# Fitting a minibinder to the strands and helices of PqqD

Coenzyme PQQ synthesis protein D (PqqD) from Paenibacillus poses a mixed chemical problem. Its strands offer backbone groups for hydrogen bonding, hydrophobic side chains lie beside acidic ones, and its helices present more nonpolar surface. A binder has to cover the oily parts without leaving polar groups cut off from both water and partners.

The starting design is a 91-residue minibinder. Every structure here is a computed model of the two proteins together, and every binding outcome is a prediction drawn from such models rather than a measurement.

Target sequence: MASYIHKEKFEVLELDGESVILNADAFMVTTLNEVGSFCWSLLHEPCTIRQMIQTVQTHYAVEDESIEQDIEQFVTHLMDCGLIRHAS

Starting binder sequence: MKIGIESSPPFGFGKNNKFRISREEFFYLREGISAAKSDDKDFLRALLADVDKFEKEFEERYSGEAFKEKRRTLRKVFRAIKKKIEKKLNQ

Structure prediction before any mutation:
């Protein structure tokens, strides 16, 4: 349904599969762990929550339904932080 | 809601995953990350020394217990910047 994409204006630094995002709009430092960084990389292009869930499940060979809620909350948190926007 | 303490991070986020920094600190980190993209090794060696110095000043400035989580997170940022510089110096 809705698709999301990260804002391109923030500096991002990667270390050991994790990411550090400098949010210039809020003077905030945000850190993502390995799975969060993977999801963040998918947001270089417009991505729906369903597409993200499917990609994560395939990449990590996980079929647990709990991942769906986790990813929905993750996207919501990224929106609340002002790090992503609706692509359309 | 607790202030300044997190027991568990949300899915996908690291420990101590969000914190505010001063405008001066933010601009220093942003400029340092940008400068680390240089291909000039003499510049990178000087930058590495500057980052080390700033990190030590940061540790002294934020030595109190109230800043424990901010120090932990920014140490990770400084380490990441330095590793990026070191990788370029070894290319």
């Amino acid at each position: 349904m809705a698709s999301y994409i990260h804002k391109e204006k923030f500096e991002v630094l990667e270390l050991d599969g994790e990411s550090v995002i400098l949010n210039a709009d809020a003077f905030m430092v945000t850190t993502l762990n390995e799975v969060g960084s993977f999801c963040w990389s998918l947001l270089h292009e417009p991505c729906t929550i369903r597409q993200m869930i499917q990609t994560v499940q395939t990449h990590y060979a996980v079929e647990d339904e709990s991942i769906e809620q986790d990813i929905e909350q993750f996207v919501t948190h990224l929106m609340d932080c002002g790090l992503i926007r609706h692509a359309s | 809601m607790k202030i300044g303490i997190e027991s568990s991070p949300p899915f996908g986020f690291g420990k101590n995953n969000k914190f505010r920094i001063s405008r001066e600190e933010f601009f220093y980190l942003r400029e340092g990350i940008s400068a680390a993209k240089s291909d000039d090794k003499d510049f990178l060696r000087a930058l590495l020394a500057d980052v080390d110095k700033f990190e030590k000043e940061f540790e002294e400035r934020y030595s109190g217990e109230a800043f424990k989580e901010k120090r932990r997170t920014l140490r990770k940022v400084f380490r990441a910047i330095k590793k990026k510089i070191e990788k370029k110096l070894n290319q």

Each variant is made from, and compared with, the current lead, meaning the best design so far. Edits always refer to the binder.

## The binder's strand and its neighbors

The first variant is R20L+R23I. Binder Arg20, in the strand, rests against target Met28, while Arg23, in the first helix, lies against target Phe27. The pair is predicted to weaken binding greatly. No reliable arrangement of the complex emerges, so contacts cannot explain the loss or assign it to either edit.

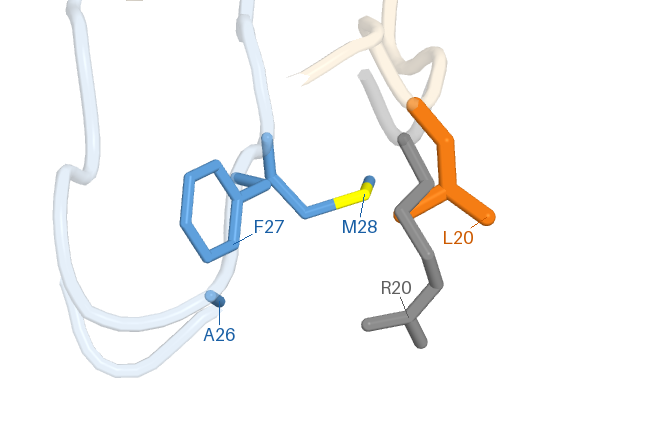
R20L is shown near target Ala26, Phe27 and Met28, with the old side chain gray, the new one orange and target residues blue. Throughout, dashed lines are the polar contacts of just the one model drawn; the discussion ignores those that don't recur across predictions.

K18I replaces a strand lysine that touches target Met28 and Cys81. Predicted binding is reduced. Isoleucine keeps both partners and adds target Thr30 and His77, but binder Gly12 loses its backbone hydrogen bond to target Asn33. The added packing may come at the cost of disturbing the adjacent binder loop.

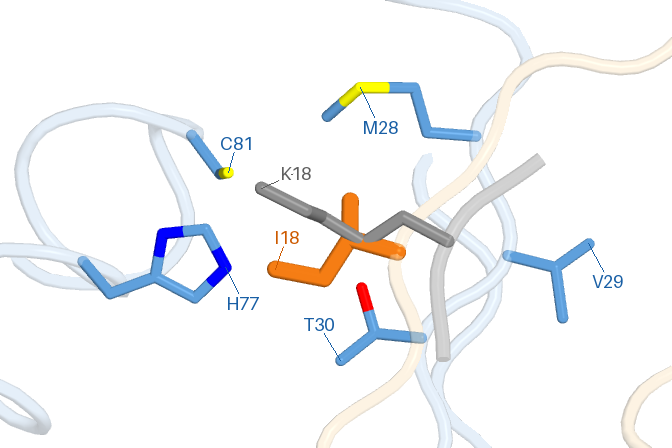
K18I is shown with target Met28, Thr30, His77 and Cys81.

F11Y+K18Q changes that lysine together with loop residue Phe11, which nestles among target Val35, Ile67, Asp70, Ile71 and Phe74. This variant is expected to reduce affinity. Gln18 retains the lysine's partners and hydrogen-bonds to target Thr30, but the binder shifts and Tyr11 only grazes target Asn33 and Val35. Lost aromatic packing is a plausible cause.

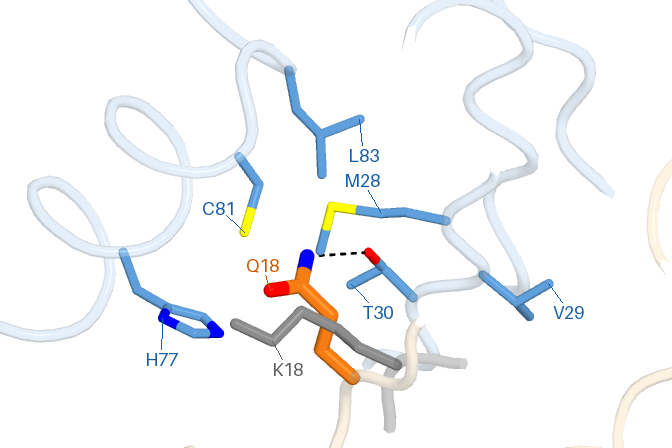
K18Q appears beside target Met28, Thr30 and Cys81.

In K18G+A80R, removal of the lysine side chain accompanies an edit to the third helix, where Ala80 contacts target Leu13 and Leu15. The prediction is weaker binding. Arg80 forms salt bridges with target Asp16 and Glu18, yet Gly18 makes little contact, and binder Phe11 leaves target Ile71 and Phe74 as the complex rearranges. The charge pairs apparently cannot offset these losses.

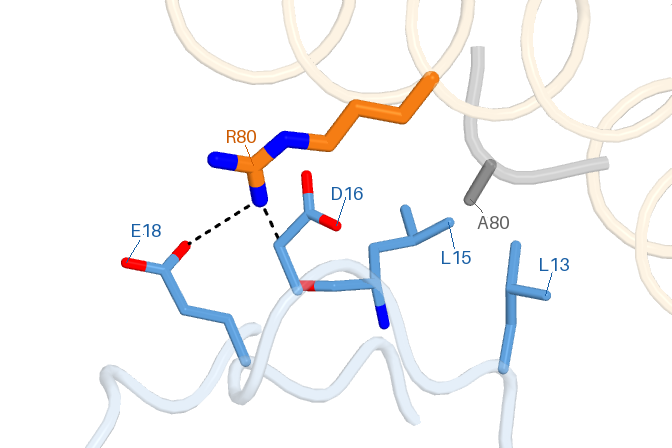
A80R is drawn with target Leu13, Leu15, Asp16 and Glu18.

## The loop beside the target's helices

G14E adds an acidic side chain to a glycine whose backbone hydrogen-bonds to target Thr31. It is predicted to weaken binding. That bond survives, but Glu14 sits near target Glu18, and binder Phe13 loses its hydrogen bond to target Asn33. Charge repulsion may contribute, as may the loss of glycine's flexibility.

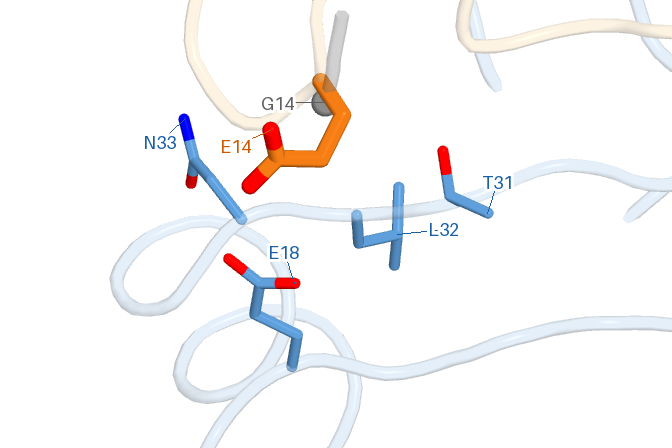
G14E is shown among target Glu18, Thr31, Leu32 and Asn33.

F11Y alone adds a hydroxyl to the ring lying against the target's helices. Affinity is expected to fall. The binder moves, leaving Tyr11 without a lasting contact. A hydroxyl is costly to bury without a hydrogen-bond partner, which may explain why this mostly nonpolar patch suits phenylalanine better.

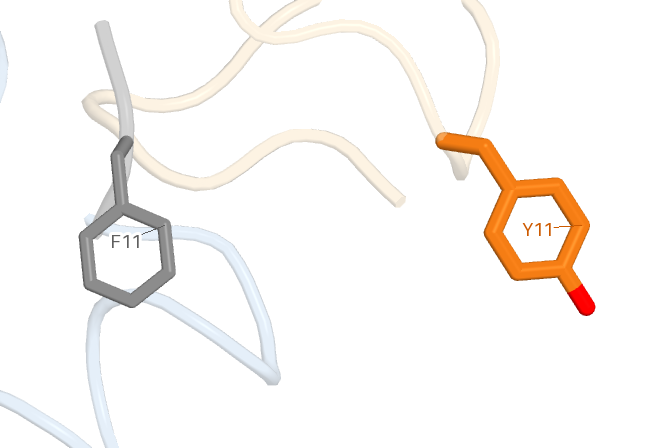
F11Y is shown with the old binder laid onto the new pose and no target residue near enough to draw.

## Along the target's strands

A80G removes the methyl group touching target Leu13 and Leu15. Predicted binding is essentially unchanged, and the starting design remains the current lead. Gly80 scarcely reaches those leucines, while binder Lys83 gains a salt bridge to target Asp16. Either the methyl contributes little or the new bridge compensates.

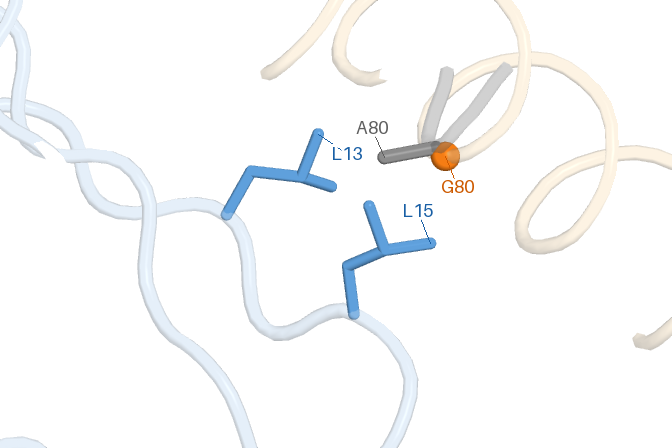
A80G appears opposite target Leu13 and Leu15.

F19Q+I21L alters residues whose backbones pair with the target's, Phe19 with target Val29 and Ile21 with target Phe27. Both side chains also touch that valine. The variant is predicted to strengthen binding and becomes the current lead. Both backbone bonds persist, only Leu21 still leans on the valine, and binder Arg79 gains a salt bridge to target Asp16. The local contacts do not explain the gain, and neither edit can be credited alone.

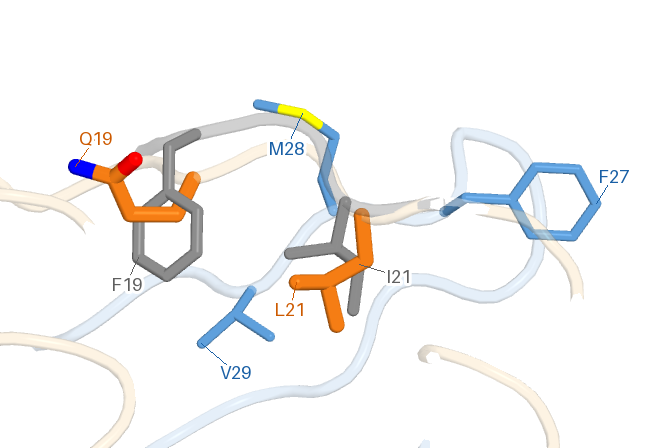
F19Q+I21L is shown along target Phe27, Met28 and Val29.

## The loop and its surroundings

F11R+I33V changes the loop phenylalanine on the target's helices and a first-helix isoleucine that contacts target Glu11, Leu13 and Leu22. Predicted binding is reduced. In the shifted complex, Arg11 finds no stable partner and Val33 retains only target Leu13. Charge probably suits the nonpolar patch poorly, though the smaller valine could also matter.

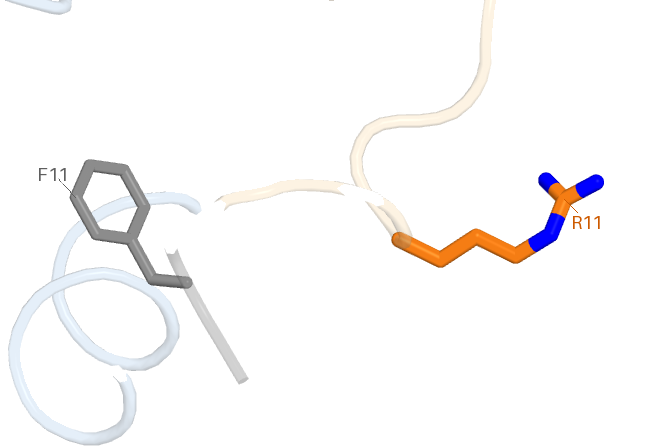
F11R is shown with the old binder overlaid on the new pose and no target residue within drawing range.

G12Y+R20L replaces Gly12, which bonds to the backbone of target Asn33, and Arg20, which in the current lead touches target Met28 and hydrogen-bonds to the backbone of target Ala26. The combination is expected to reduce affinity. Leu20 keeps the methionine contact but cannot make the side-chain bond. Tyr12 still bonds to the asparagine, although the binder moves and its Phe11 loses target Phe74. Either edit could be responsible.

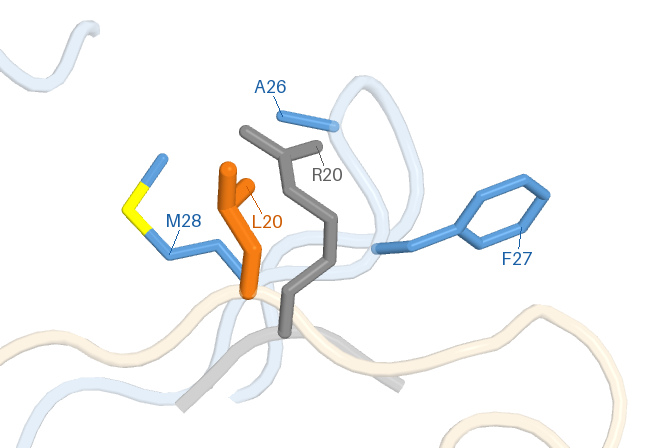
R20L is drawn beside target Ala26, Phe27 and Met28.

F11G+F13Y edits both Phe11, on the helical patch, and Phe13, which contacts target Thr30, Leu32, Phe74, His77 and Leu78. Weaker binding is predicted. Gly11 has no persistent contact, Tyr13 merely brushes target Gln73, and the backbone bonds from binder Gly12 and Gly14 disappear. The original rings seem to hold the loop where its backbone can pair with the target.

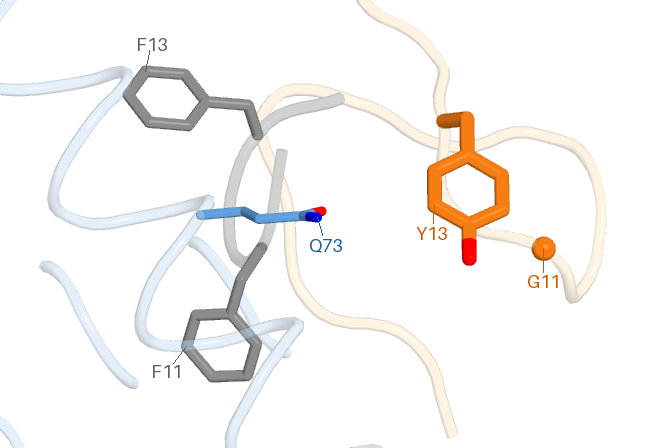
F11G+F13Y appears near target Gln73, with the old binder laid onto the new pose.

F11V+N16K swaps the same Phe11 ring for a small branched group and replaces an asparagine that only skims target Thr31. It is predicted to weaken binding. Val11 reaches target Val35, Ile67 and Asp70 but not Ile71 or Phe74, and Lys16 settles on nothing. Size may matter alongside hydrophobicity at position 11, although the valine is not tested alone.

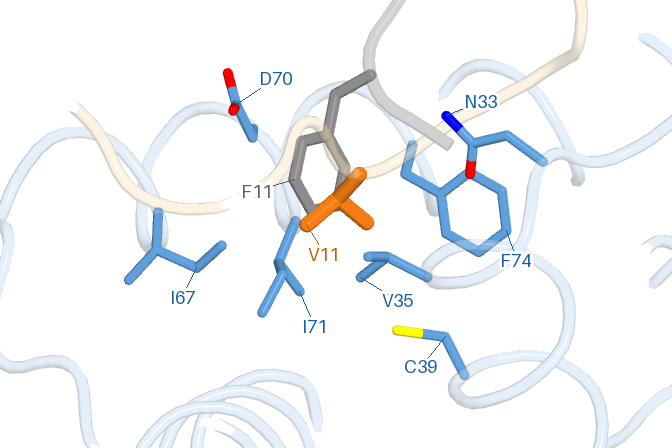
F11V is shown with target Val35, Ile67, Asp70, Ile71 and Phe74.

## Strand, loop and helix contacts across the site

R20K exchanges the arginine at target Ala26 and Met28 for another long, basic residue. Expected affinity stays about the same, and the edit is not kept. Lys20 preserves both the hydrogen bond and the packing, and also touches target Phe27. A long hydrogen-bond donor appears sufficient here.

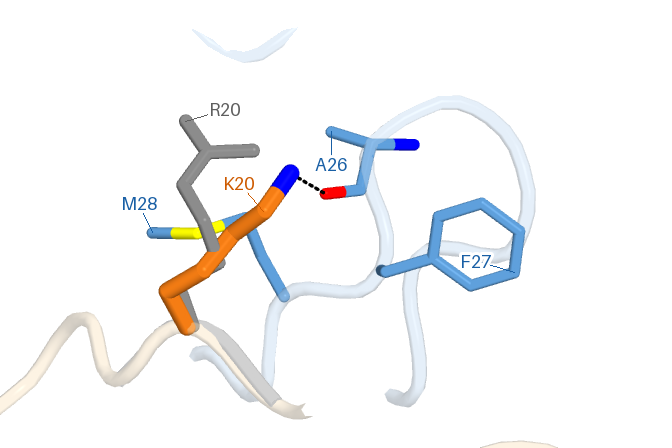
R20K lies alongside target Ala26, Phe27 and Met28.

I81L changes the branching of a third-helix side chain resting on target Leu13. Predicted binding is about unchanged, so the current lead stands. Leu81 hardly reaches its former partner, while binder Lys76 picks up target Val20. Close packing from position 81 seems dispensable.

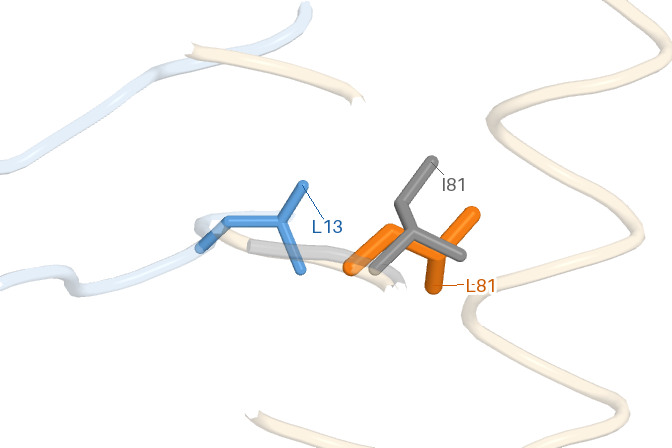
I81L is shown next to target Leu13.

G14V+R23K replaces the glycine paired with target Thr31 and the arginine lying on target Phe27. The pair is expected to reduce affinity. Lys23 keeps its contact, but Val14 moves onto target Phe74, and binder Phe11 loses that residue and target Ile71. Together with G14E, this suggests that the loop accommodates a side chain at position 14 poorly.

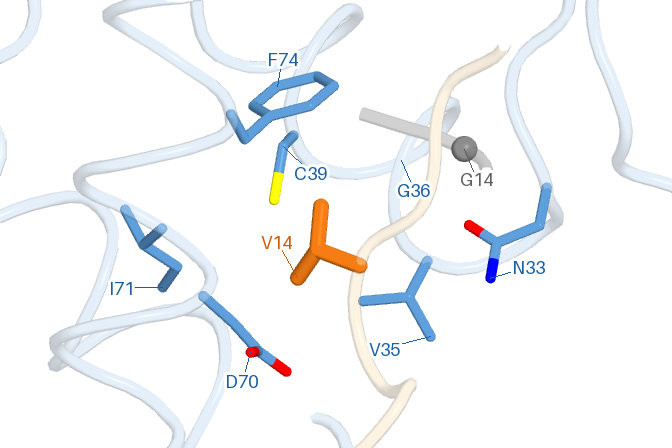
G14V is shown near target Val35, Ile71 and Phe74, with the old binder overlaid on the new pose.

F27V shrinks the binder's Phe27, a first-helix residue that touches the target's own Phe27. Binding is predicted to stay much the same, and the edit is not carried forward. Val27 has no consistent target contact, implying that the contact between the rings adds little.

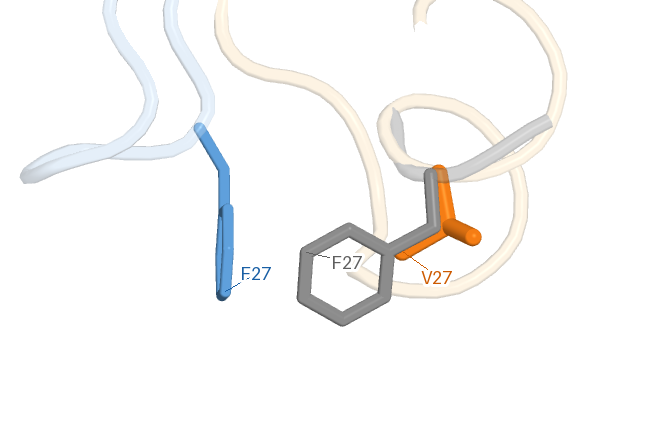
Binder edit F27V is drawn with target Phe27.

A80L enlarges the alanine facing target Leu13 and Leu15. It is expected to enhance affinity, and this variant becomes the current lead. Leu80 spans target Leu15, Glu18 and Val20, plausibly covering nonpolar surface beyond the reach of alanine or glycine. The loop also adjusts: binder Asn17 gains hydrogen bonds to target Thr31 and His77, while binder Phe13 leaves target Thr30 and Leu78. The benefit therefore may not be wholly local.

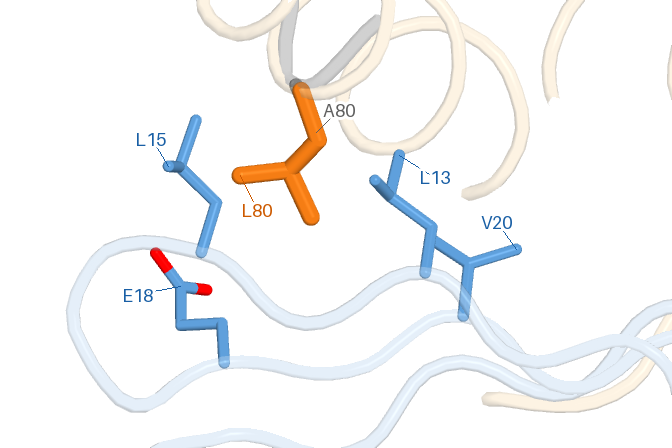
A80L appears with target Leu13, Leu15, Glu18 and Val20, with the old binder laid onto the new pose.

R20G removes the side chain that bonds to target Ala26 and lies along target Met28. Predicted binding is reduced. Gly20 makes only glancing contact with target Phe27 and Met28. This single edit supports a role for the arginine's interactions, though glycine may also loosen the strand.

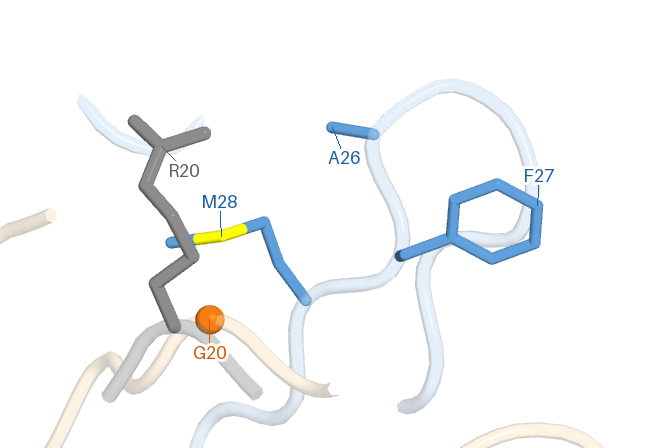
R20G is shown facing target Ala26, Phe27 and Met28.

N17I+R20N changes that arginine and the loop asparagine bonded to target Thr31 and His77. The variant is predicted to weaken binding. Ile17 keeps only the backbone pairing with the threonine, and Asn20 loses the bond to target Ala26. Isoleucine lacks a polar group and asparagine is probably too short, but their separate costs are unknown.

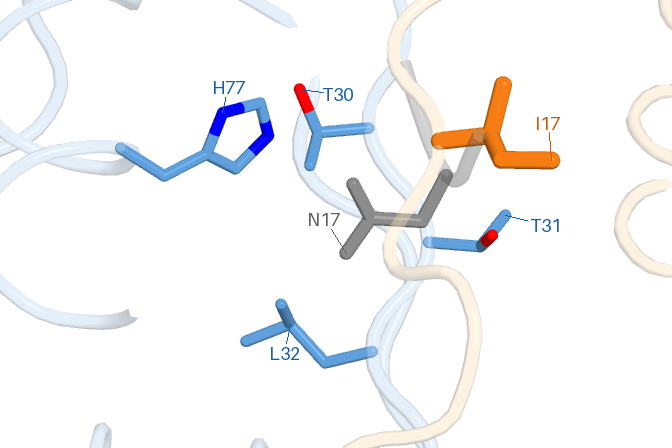
N17I is drawn with target Thr30, Thr31, Leu32 and His77.

## The whole interface

The best design overall carries F19Q+I21L+A80L. Its predicted binding is greatly improved over the start, and its interface is modeled with confidence.

Final binder sequence: MKIGIESSPPFGFGKNNKQRLSREEFFYLREGISAAKSDDKDFLRALLADVDKFEKEFEERYSGEAFKEKRRTLRKVFRLIKKKIEKKLNQ

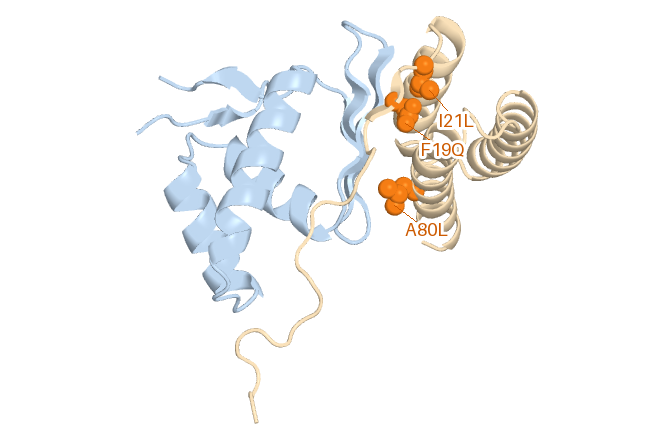
The final complex shows the target in pale blue and the binder in pale orange, with side chains that differ from the start as orange spheres.

Against the target's helices, the predictions favor a binder loop with phenylalanines at positions 11 and 13 and glycine at 14. In the final model, Phe11 meets target Val35, Val56, Ile67 and Asp70, while Phe13 covers a neighboring patch that includes target Cys39, Ile71 and Phe74. Binder Gly12 and Asn17 supply hydrogen bonds, although they, like Phe13, are tested only in paired edits.

Along the target's strands, the predictions favor backbone pairing through binder Gln19 and Leu21, taken together, with lysine at 18 and a long donor, arginine or lysine, at 20. Position 80 does best with leucine's larger hydrophobic side chain, whereas positions 27 and 81 tolerate the substitutions tried.

The changes to avoid, by these predictions, are polar or small residues at 11, side chains at 14, and short or nonpolar residues at 20. Extra contacts at one position are not enough when they unseat the loop elsewhere.